The binder covers a mostly helical face of the S23 ribosomal protein from Bacteria, where aromatic and aliphatic side chains lie among lysines and arginines, with loops at the edges. The starting design is a 66-residue minibinder that meets this surface mainly with its first and third helices. Every structure and binding outcome here is a computed prediction, with no experimental measurement behind it.

Target: MNKFTFFDLRVYQESKALVKEVYKLLKKFPKFEVYALGDQLRRAVISVPSNIAEGSGRFSIKEKIHFIEIAYGSLAELLCQLDIAYDLDYITKEEFENEQERINVIGKQLSGLRSSFEKQLQPANR

Starting design: SEHRRLYREASNTFQDYAALGDDYFSPEDVEELKASLRAVADAGGPFDELAELFLEIVEEMQAEAQ

Co-folded model of the target and the binder:
Amino acid sequence: MNKFTFFDLRVYQESKALVKEVYKLLKKFPKFEVYALGDQLRRAVISVPSNIAEGSGRFSIKEKIHFIEIAYGSLAELLCQLDIAYDLDYITKEEFENEQERINVIGKQLSGLRSSFEKQLQPANR
Amino acid sequence: SEHRRLYREASNTFQDYAALGDDYFSPEDVEELKASLRAVADAGGPFDELAELFLEIVEEMQAEAQ
């Protein structure tokens, strides 16, 4: 077992799987997008698990929430960029819908994790 | 922290390699990137599994370039 419990989190494992899926899709993009939409997609998708890991390495609950919020924002950026990729015919409708479903699942998991931490900040659960 | 700084540096270099490929990264540059990712993975910090994932992707890219 690794010593960081977030490695067992479904959201973290799902976000790593999302990175691999987006990198597979990027192989089909035109070369002129490498430094444009492709670069934005790589940055957004890597940011999701990176920020989950960042928050897990913090002791403060407020800091953990902050990094979950950053991860959620990156997930929203990624969905927007994939929607653009679909509109430009770089990915199929099926490919977009598959990634949208993954992103929706991860988004719900991040929201749930954020809510759990928010409850820990309340001094008395009144 | 040192682990976070090392990860950010390695991740940024990884993203540059993913974008630019062998046109801009010599074989020595790629081996240096792999060494930096391995150092992150071996440190036992919160980024070790991400560093391992990036190593897998680099190795896949090298295999495809053959």
């Amino acid at each position: 077992m690794n010593k960081f419990t977030f490695f067992d989190l479904r959201v973290y494992q799902e976000s790593k799987a999302l990175v691999k899926e987006v990198y597979k899709l990027l192989k089909k993009f035109p070369k002129f997008e490498v430094y444009a939409l492709g670069d934005q997609l790589r940055r957004a998708v890597i940011s999701v698990p990176s920020n989950i890991a960042e928050g897990s390495g913090r002791f403060s609950i407020k800091e953990k929430i902050h990094f979950i919020e950053i991860a959620y924002g990156s997930l929203a950026e990624l969905l927007c960029q994939l929607d653009i990729a679909y509109d430009l015919d770089y990915i199929t409708k099926e490919e977009f819908e598959n990634e949208q479903e993954r992103i929706n699942v991860i988004g719900k998991q991040l929201s749930g994790l954020r809510s759990s931490f928010e409850k820990q900040l309340q001094p008395a659960n009144r | 922290s040192e682990h976070r700084r090392l990860y950010r540096e390695a991740s940024n270099t990884f993203q540059d390699y993913a974008a630019l490929g062998d046109d801009y990264f010599s074989p020595e540059d790629v081996e240096e990137l792999k060494a930096s990712l391995r150092a992150v993975a071996d440190a036992g910090g919160p980024f070790d599994e991400l560093a391992e994932l990036f190593l897998e992707i680099v190795e896949e890219m090298q295999a495809e370039a053959q």

Each step makes substitutions in the binder and is compared with the running best, initially the starting design.

## Step 1: A19T, E49F

Are A19T and E49F predicted to weaken binding?

Result: Yes, greatly, and both are discarded. The variant cannot be placed reliably on the target. Phenylalanine cannot reproduce binder Glu49's salt bridge to target Lys16 or its hydrogen bonds to target Asn2 and Gln13. Threonine adds bulk where binder Ala19 grazes target Val34 and Arg42. Either could be responsible.

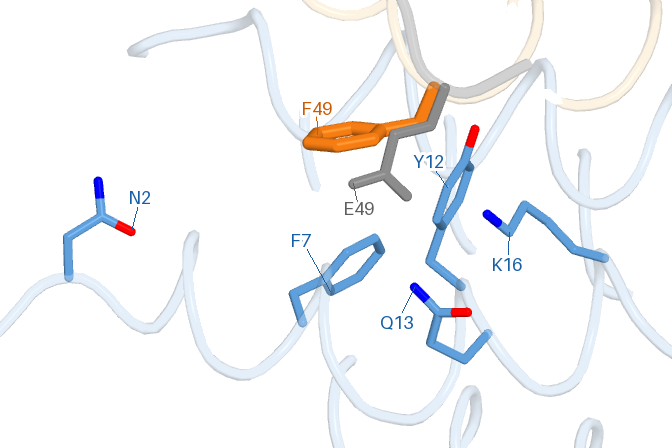
E49F near target Tyr12, Gln13 and Lys16, with the old side chain gray, the new one orange and target residues blue. In every panel, a dashed line is a polar contact in that particular model; the text goes by what most predictions agree on, which may be fewer bonds.

## Step 2: R8Y, D23E

Is the predicted effect of R8Y and D23E on affinity positive, negative, or null?

Result: Strongly positive, giving a new running best. In the binder's first helix, Arg8 has no steady partner, whereas Tyr8 lies against target Glu54 and hydrogen-bonds to it. Binder Glu23, in a loop, only brushes target Lys31, so the tyrosine is the likelier contributor.

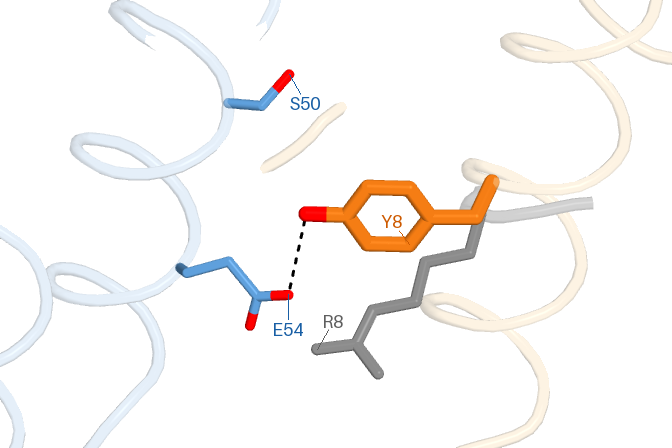
R8Y beside target Ser50 and Glu54.

## Step 3: L20Y, F47R

Are L20Y and F47R expected to increase affinity?

Result: No; a large decrease is expected, and neither is kept. No dependable complex emerges. Binder Leu20 rests on target Tyr35, and binder Phe47 covers target Ala53 and Glu54. A larger ring at the first site or a flexible, charged chain at the second may disrupt that packing.

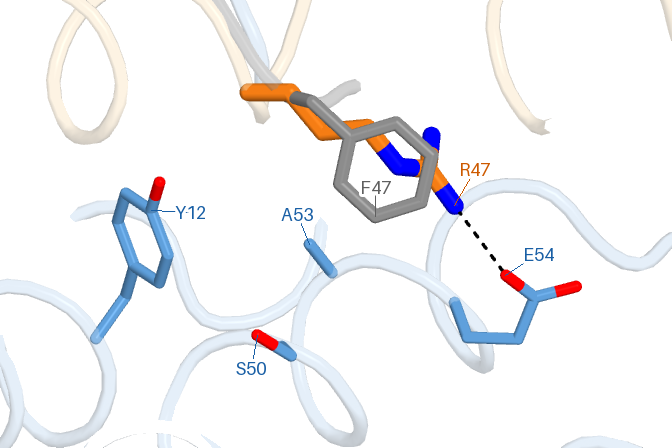
F47R near target Ala53 and Glu54.

## Step 4: F54N, E56F

Do F54N and E56F make this a weaker binder in the prediction?

Result: Yes, much weaker, so the running best stands. The binding arrangement becomes uncertain. In the binder's third helix, small, polar asparagine replaces the ring against target Ile46, while phenylalanine removes the charge paired with target Lys20. Both plausibly suit their surroundings less well.

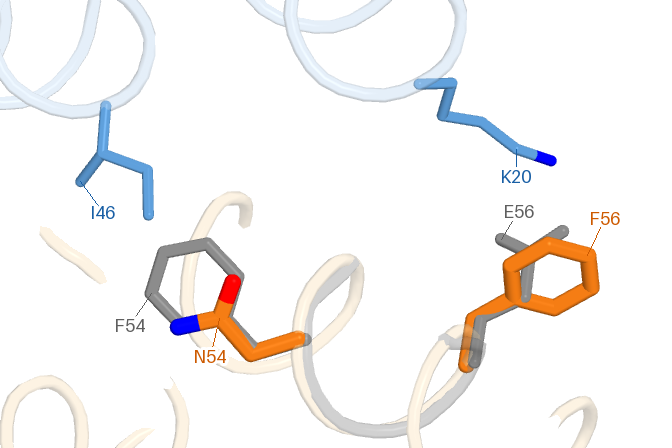
F54N and E56F near target Ile46 and Lys20, with the variant laid onto the earlier design's pose.

## Step 5: E49D, L53M

Is the computed effect of E49D and L53M positive, negative, or null?

Result: Roughly null, and neither is adopted. Binder Asp49 keeps the salt bridge to target Lys16 and hydrogen-bonds to target Tyr12 instead of Gln13. Binder Met53, like leucine, lies against target Lys16, Val19 and Lys20. Similar chemistry seems to preserve enough of the interface, despite contact changes elsewhere.

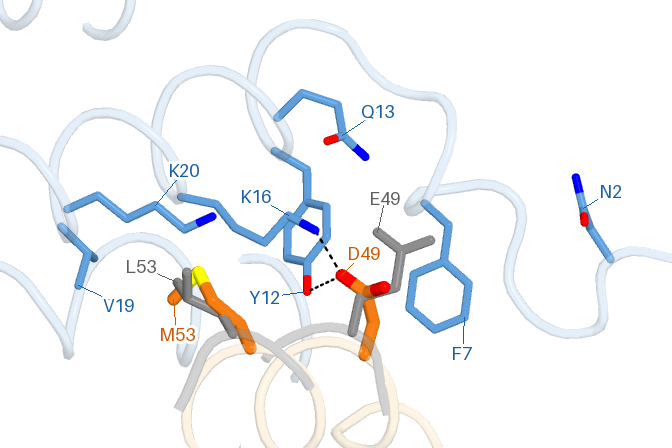
E49D and L53M near target Tyr12, Gln13, Lys16, Val19 and Lys20.

## Step 6: P46V, F47V

Should we expect P46V and F47V to raise affinity?

Result: No; a steep fall is expected, and both are dropped. The model finds no convincing placement. Binder Pro46 and Phe47 both sit on target Ala53, where a binder loop enters the third helix. Valines may lose both the proline's backbone constraint and the ring's reach.

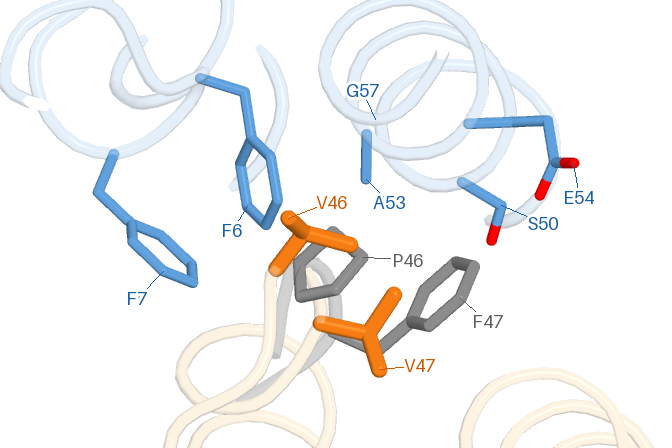
P46V and F47V near target Ala53 and Glu54.

## Step 7: Q15S, A19F

Is weaker binding predicted with Q15S and A19F?

Result: Yes, far weaker, and the pair is rejected. Binder Ser15 gives up glutamine's packing against target Ile46 but hydrogen-bonds to target Arg42. Binder Phe19 reaches target Val34, Gly38, Asp39 and Arg42. These added contacts do not explain the decline; perhaps the ring crowds a site better suited to a small residue.

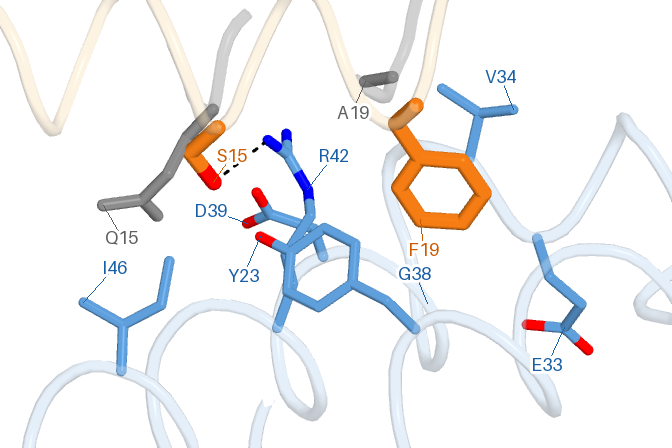
Q15S and A19F near target Val34, Gly38, Asp39, Arg42 and Ile46.

## Step 8: R4K, L50I

Do R4K and L50I have a positive, negative, or null effect on predicted affinity?

Result: Negative, so neither carries forward. Binder Lys4 keeps arginine's salt bridge to target Glu54. Binder Ile50 still meets target Tyr12 and Pro49 but loses leucine's contact with target Lys16. Branching nearer the backbone may fit this hydrophobic site less well.

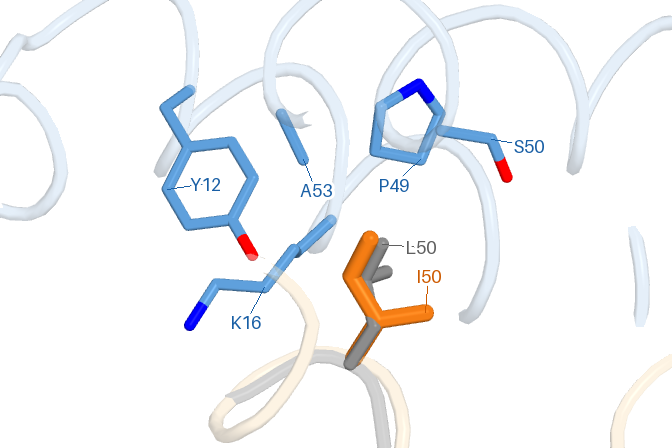
L50I among target Tyr12, Lys16 and Pro49.

## Step 9: A18S, A19G, D48S

Are A18S, A19G and D48S expected to increase affinity?

Result: Yes, an increase is expected, and all three enter the running best. Binder Ser18 adds a hydrogen bond to target Tyr23 while keeping alanine's packing. Binder Gly19 remains just within reach of target Val34 and Arg42, and binder Gln15 gains a backbone hydrogen bond with that arginine. Binder Ser48 loses aspartate's contact with target Phe7. The new bonds may explain the gain, though no substitution is isolated.

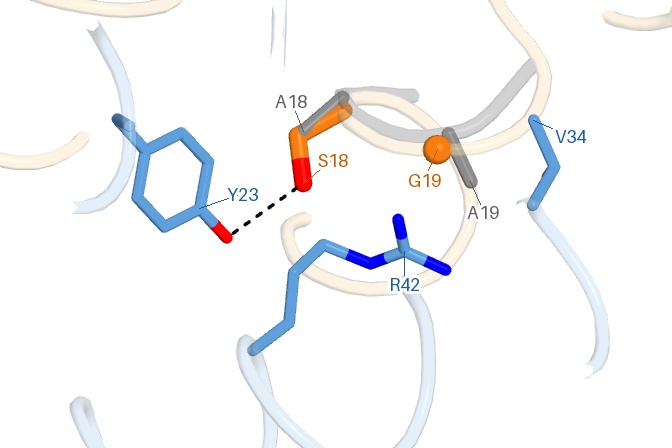
A18S and A19G near target Tyr23, Val34 and Arg42.

## Step 10: Y8L, S18A, L20N

Does the model predict a weaker binder with Y8L, S18A and L20N?

Result: Yes, weaker; the running best is unchanged. Binder Leu8 loses hold of target Glu54, and binder Ala18 cannot hydrogen-bond to target Tyr23. Binder Asn20 keeps contact with target Tyr35 and adds a hydrogen bond, apparently too little to compensate.

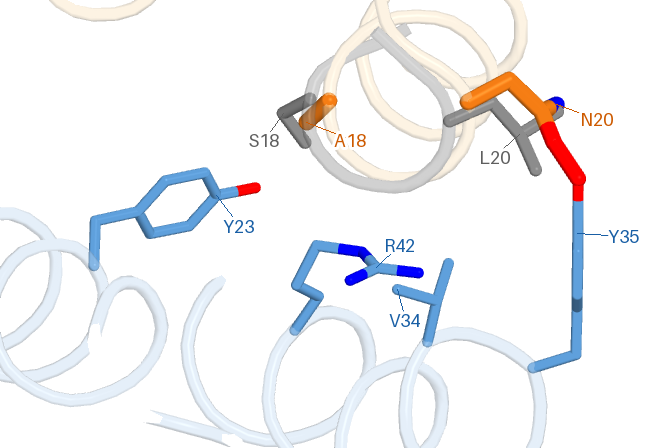
S18A and L20N near target Tyr23 and Tyr35.

## Step 11: Y8F, G19A

Is the modelled effect of Y8F and G19A positive, negative, or null?

Result: Negative, and both are set aside. Lacking the hydroxyl, binder Phe8 forms no hydrogen bond and only skims target Glu54. Binder Ala19 adds a faint contact with target Tyr35, while binder Gln15 loses its backbone hydrogen bond with target Arg42. Either lost bond could matter.

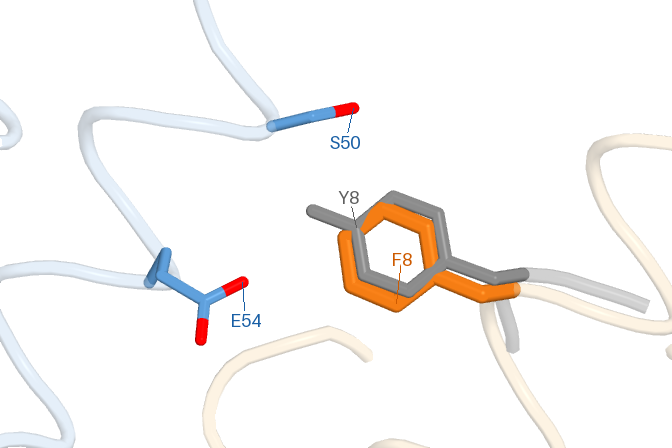
Y8F beside target Ser50 and Glu54.

## Step 12: Y8N, Q15E

Is higher affinity expected from Y8N and Q15E?

Result: No; much lower affinity is expected, and neither stays. Binder Asn8 is polar but seemingly too short to engage target Glu54. Binder Glu15 still covers target Ile46 and trades the bond with target Arg42 for a salt bridge to target Arg43. Binder Glu23 also pairs with target Lys31, yet these charge pairs evidently do not offset the losses.

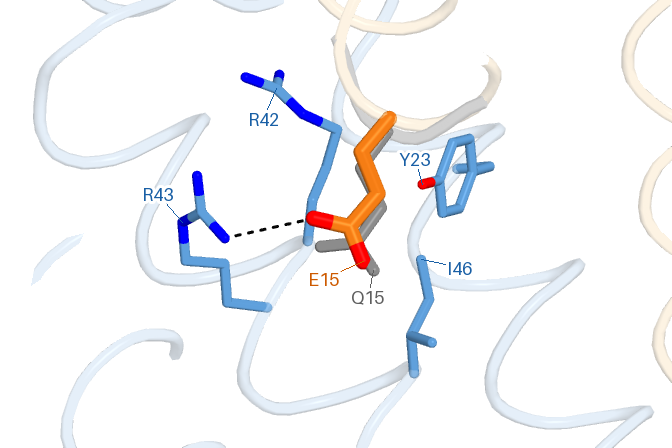
Q15E near target Arg42, Arg43 and Ile46.

## Step 13: F14Y, S18M, L50D

Are F14Y, S18M and L50D predicted to weaken binding?

Result: Yes, severely, and all are discarded. No trustworthy bound structure results. Binder Phe14, against target Tyr23 and Ile46, gains a hydroxyl, and binder Ser18 loses the one that bonds to Tyr23. Aspartate puts a charge where binder Leu50 nestles among target Tyr12, Lys16 and Pro49, probably a costly place to bury one.

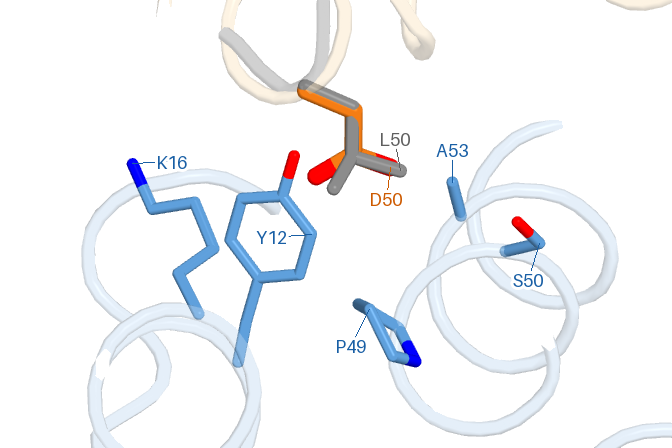
L50D near target Tyr12, Lys16 and Pro49, with the variant laid onto the earlier design's pose.

## Step 14: E32R, E49Q

Is the predicted effect of E32R and E49Q positive, negative, or null?

Result: Positive, and this becomes the running best. Binder Gln49 replaces the salt bridge to target Lys16 with a hydrogen bond and keeps its contacts with target Tyr12 and Gln13, though not Phe7. A neutral amide may be easier to bury here. Binder position 32, in the second helix, has no steady target contact before or after, but an indirect contribution remains possible.

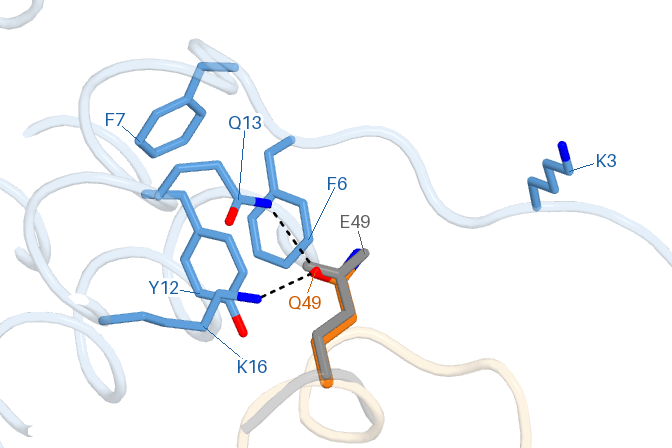
E49Q near target Phe7, Tyr12, Gln13 and Lys16.

## Step 15: P46M, L53M

Are P46M and L53M expected to strengthen binding?

Result: No; a decrease is expected, so neither is retained. Binder Met46 keeps target Ala53 but exchanges target Phe4 for Gly57. Binder Met53 keeps leucine's partners, while binder Ile57 loses contact with target Tyr23. Since L53M appears tolerated in step 5, losing the proline is the likelier cause.

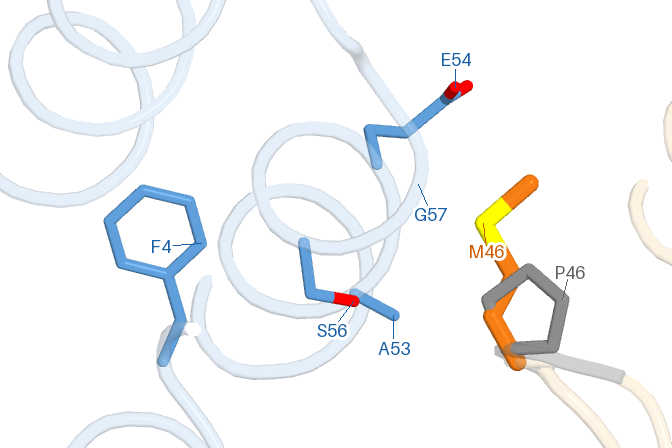
P46M near target Phe4, Ala53 and Gly57.

## Step 16: S18I, P46Y, F54L

Do S18I, P46Y and F54L weaken predicted binding?

Result: Yes, by a wide margin, and none is kept. Binder Ile18 reaches target Arg42 but loses the hydrogen bond to target Tyr23. Binder Tyr46 leaves target Ala53 for Ser56 and Gly57. Binder Leu54 still touches target Ile46, but binder Gln15 no longer does. New backbone hydrogen bonds to target Tyr35 suggest a shifted fit rather than a better one.

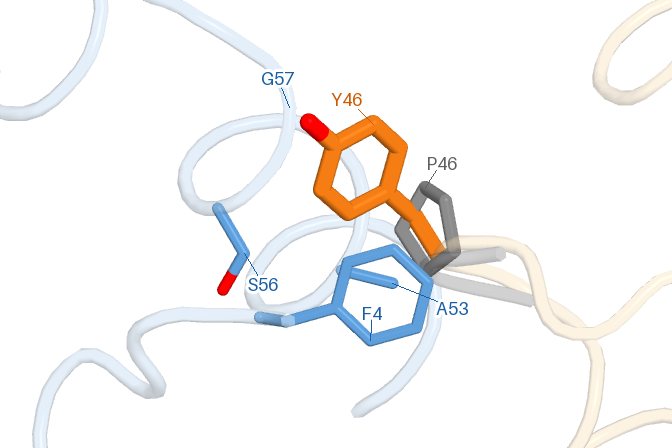
P46Y near target Phe4, Ala53, Ser56 and Gly57.

## Step 17: L20F, L50D

Is the computed effect of L20F and L50D positive, negative, or null?

Result: Strongly negative, leaving the running best in place. The binder's position cannot be resolved with confidence. Phenylalanine enlarges the side chain against target Tyr35, and aspartate again replaces binder Leu50 beside target Tyr12 and Pro49. The parallel with step 13 points toward L50D, though it is never tried alone.

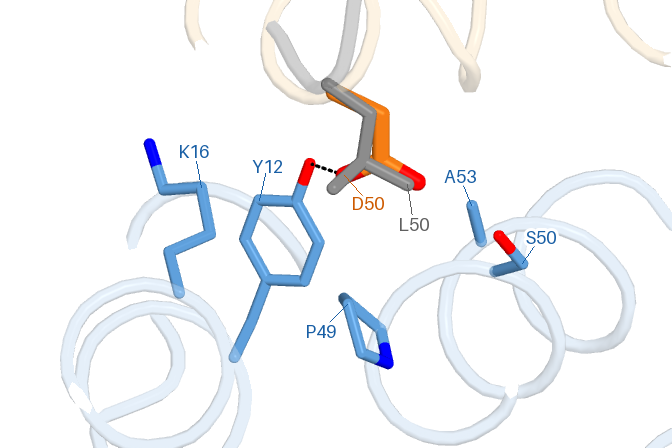
L50D among target Tyr12, Lys16 and Pro49.

## What this target wants

The overall best is the step 14 design, carrying R8Y, A18S, A19G, D23E, E32R, D48S and E49Q. It is predicted to bind far better than the starting design, with a confidently modelled interface.

Final design: SEHRRLYYEASNTFQDYSGLGDEYFSPEDVERLKASLRAVADAGGPFSQLAELFLEIVEEMQAEAQ

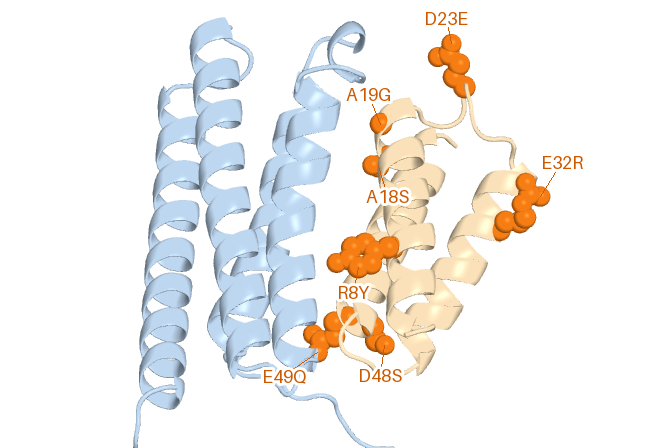
The final complex, with the target pale blue, the binder pale orange and side chains that differ from the start as orange spheres.

The predictions favor hydrophobic packing edged with well-placed hydrogen bonds. On the binder, Phe14 and Phe54 cover target Ile46, Leu20 meets target Tyr35, and Pro46 and Phe47 cover target Ala53. Binder Leu50 sits among target Tyr12, Lys16 and Pro49, with Leu53 beside target Val19.

The favored polar residues on the binder are Tyr8, reaching target Glu54; Ser18, bonding to target Tyr23; Gln15, between target Arg42 and Ile46; and Gln49, bonding to target Gln13 and Lys16. Binder position 19 does best small.

Although every substitution is tried in combination, the predictions argue against charge at binder positions 47 and 50, bulk at 18 through 20, and replacing Tyr8 or Pro46. Extra contacts or salt bridges alone do not ensure better predicted binding.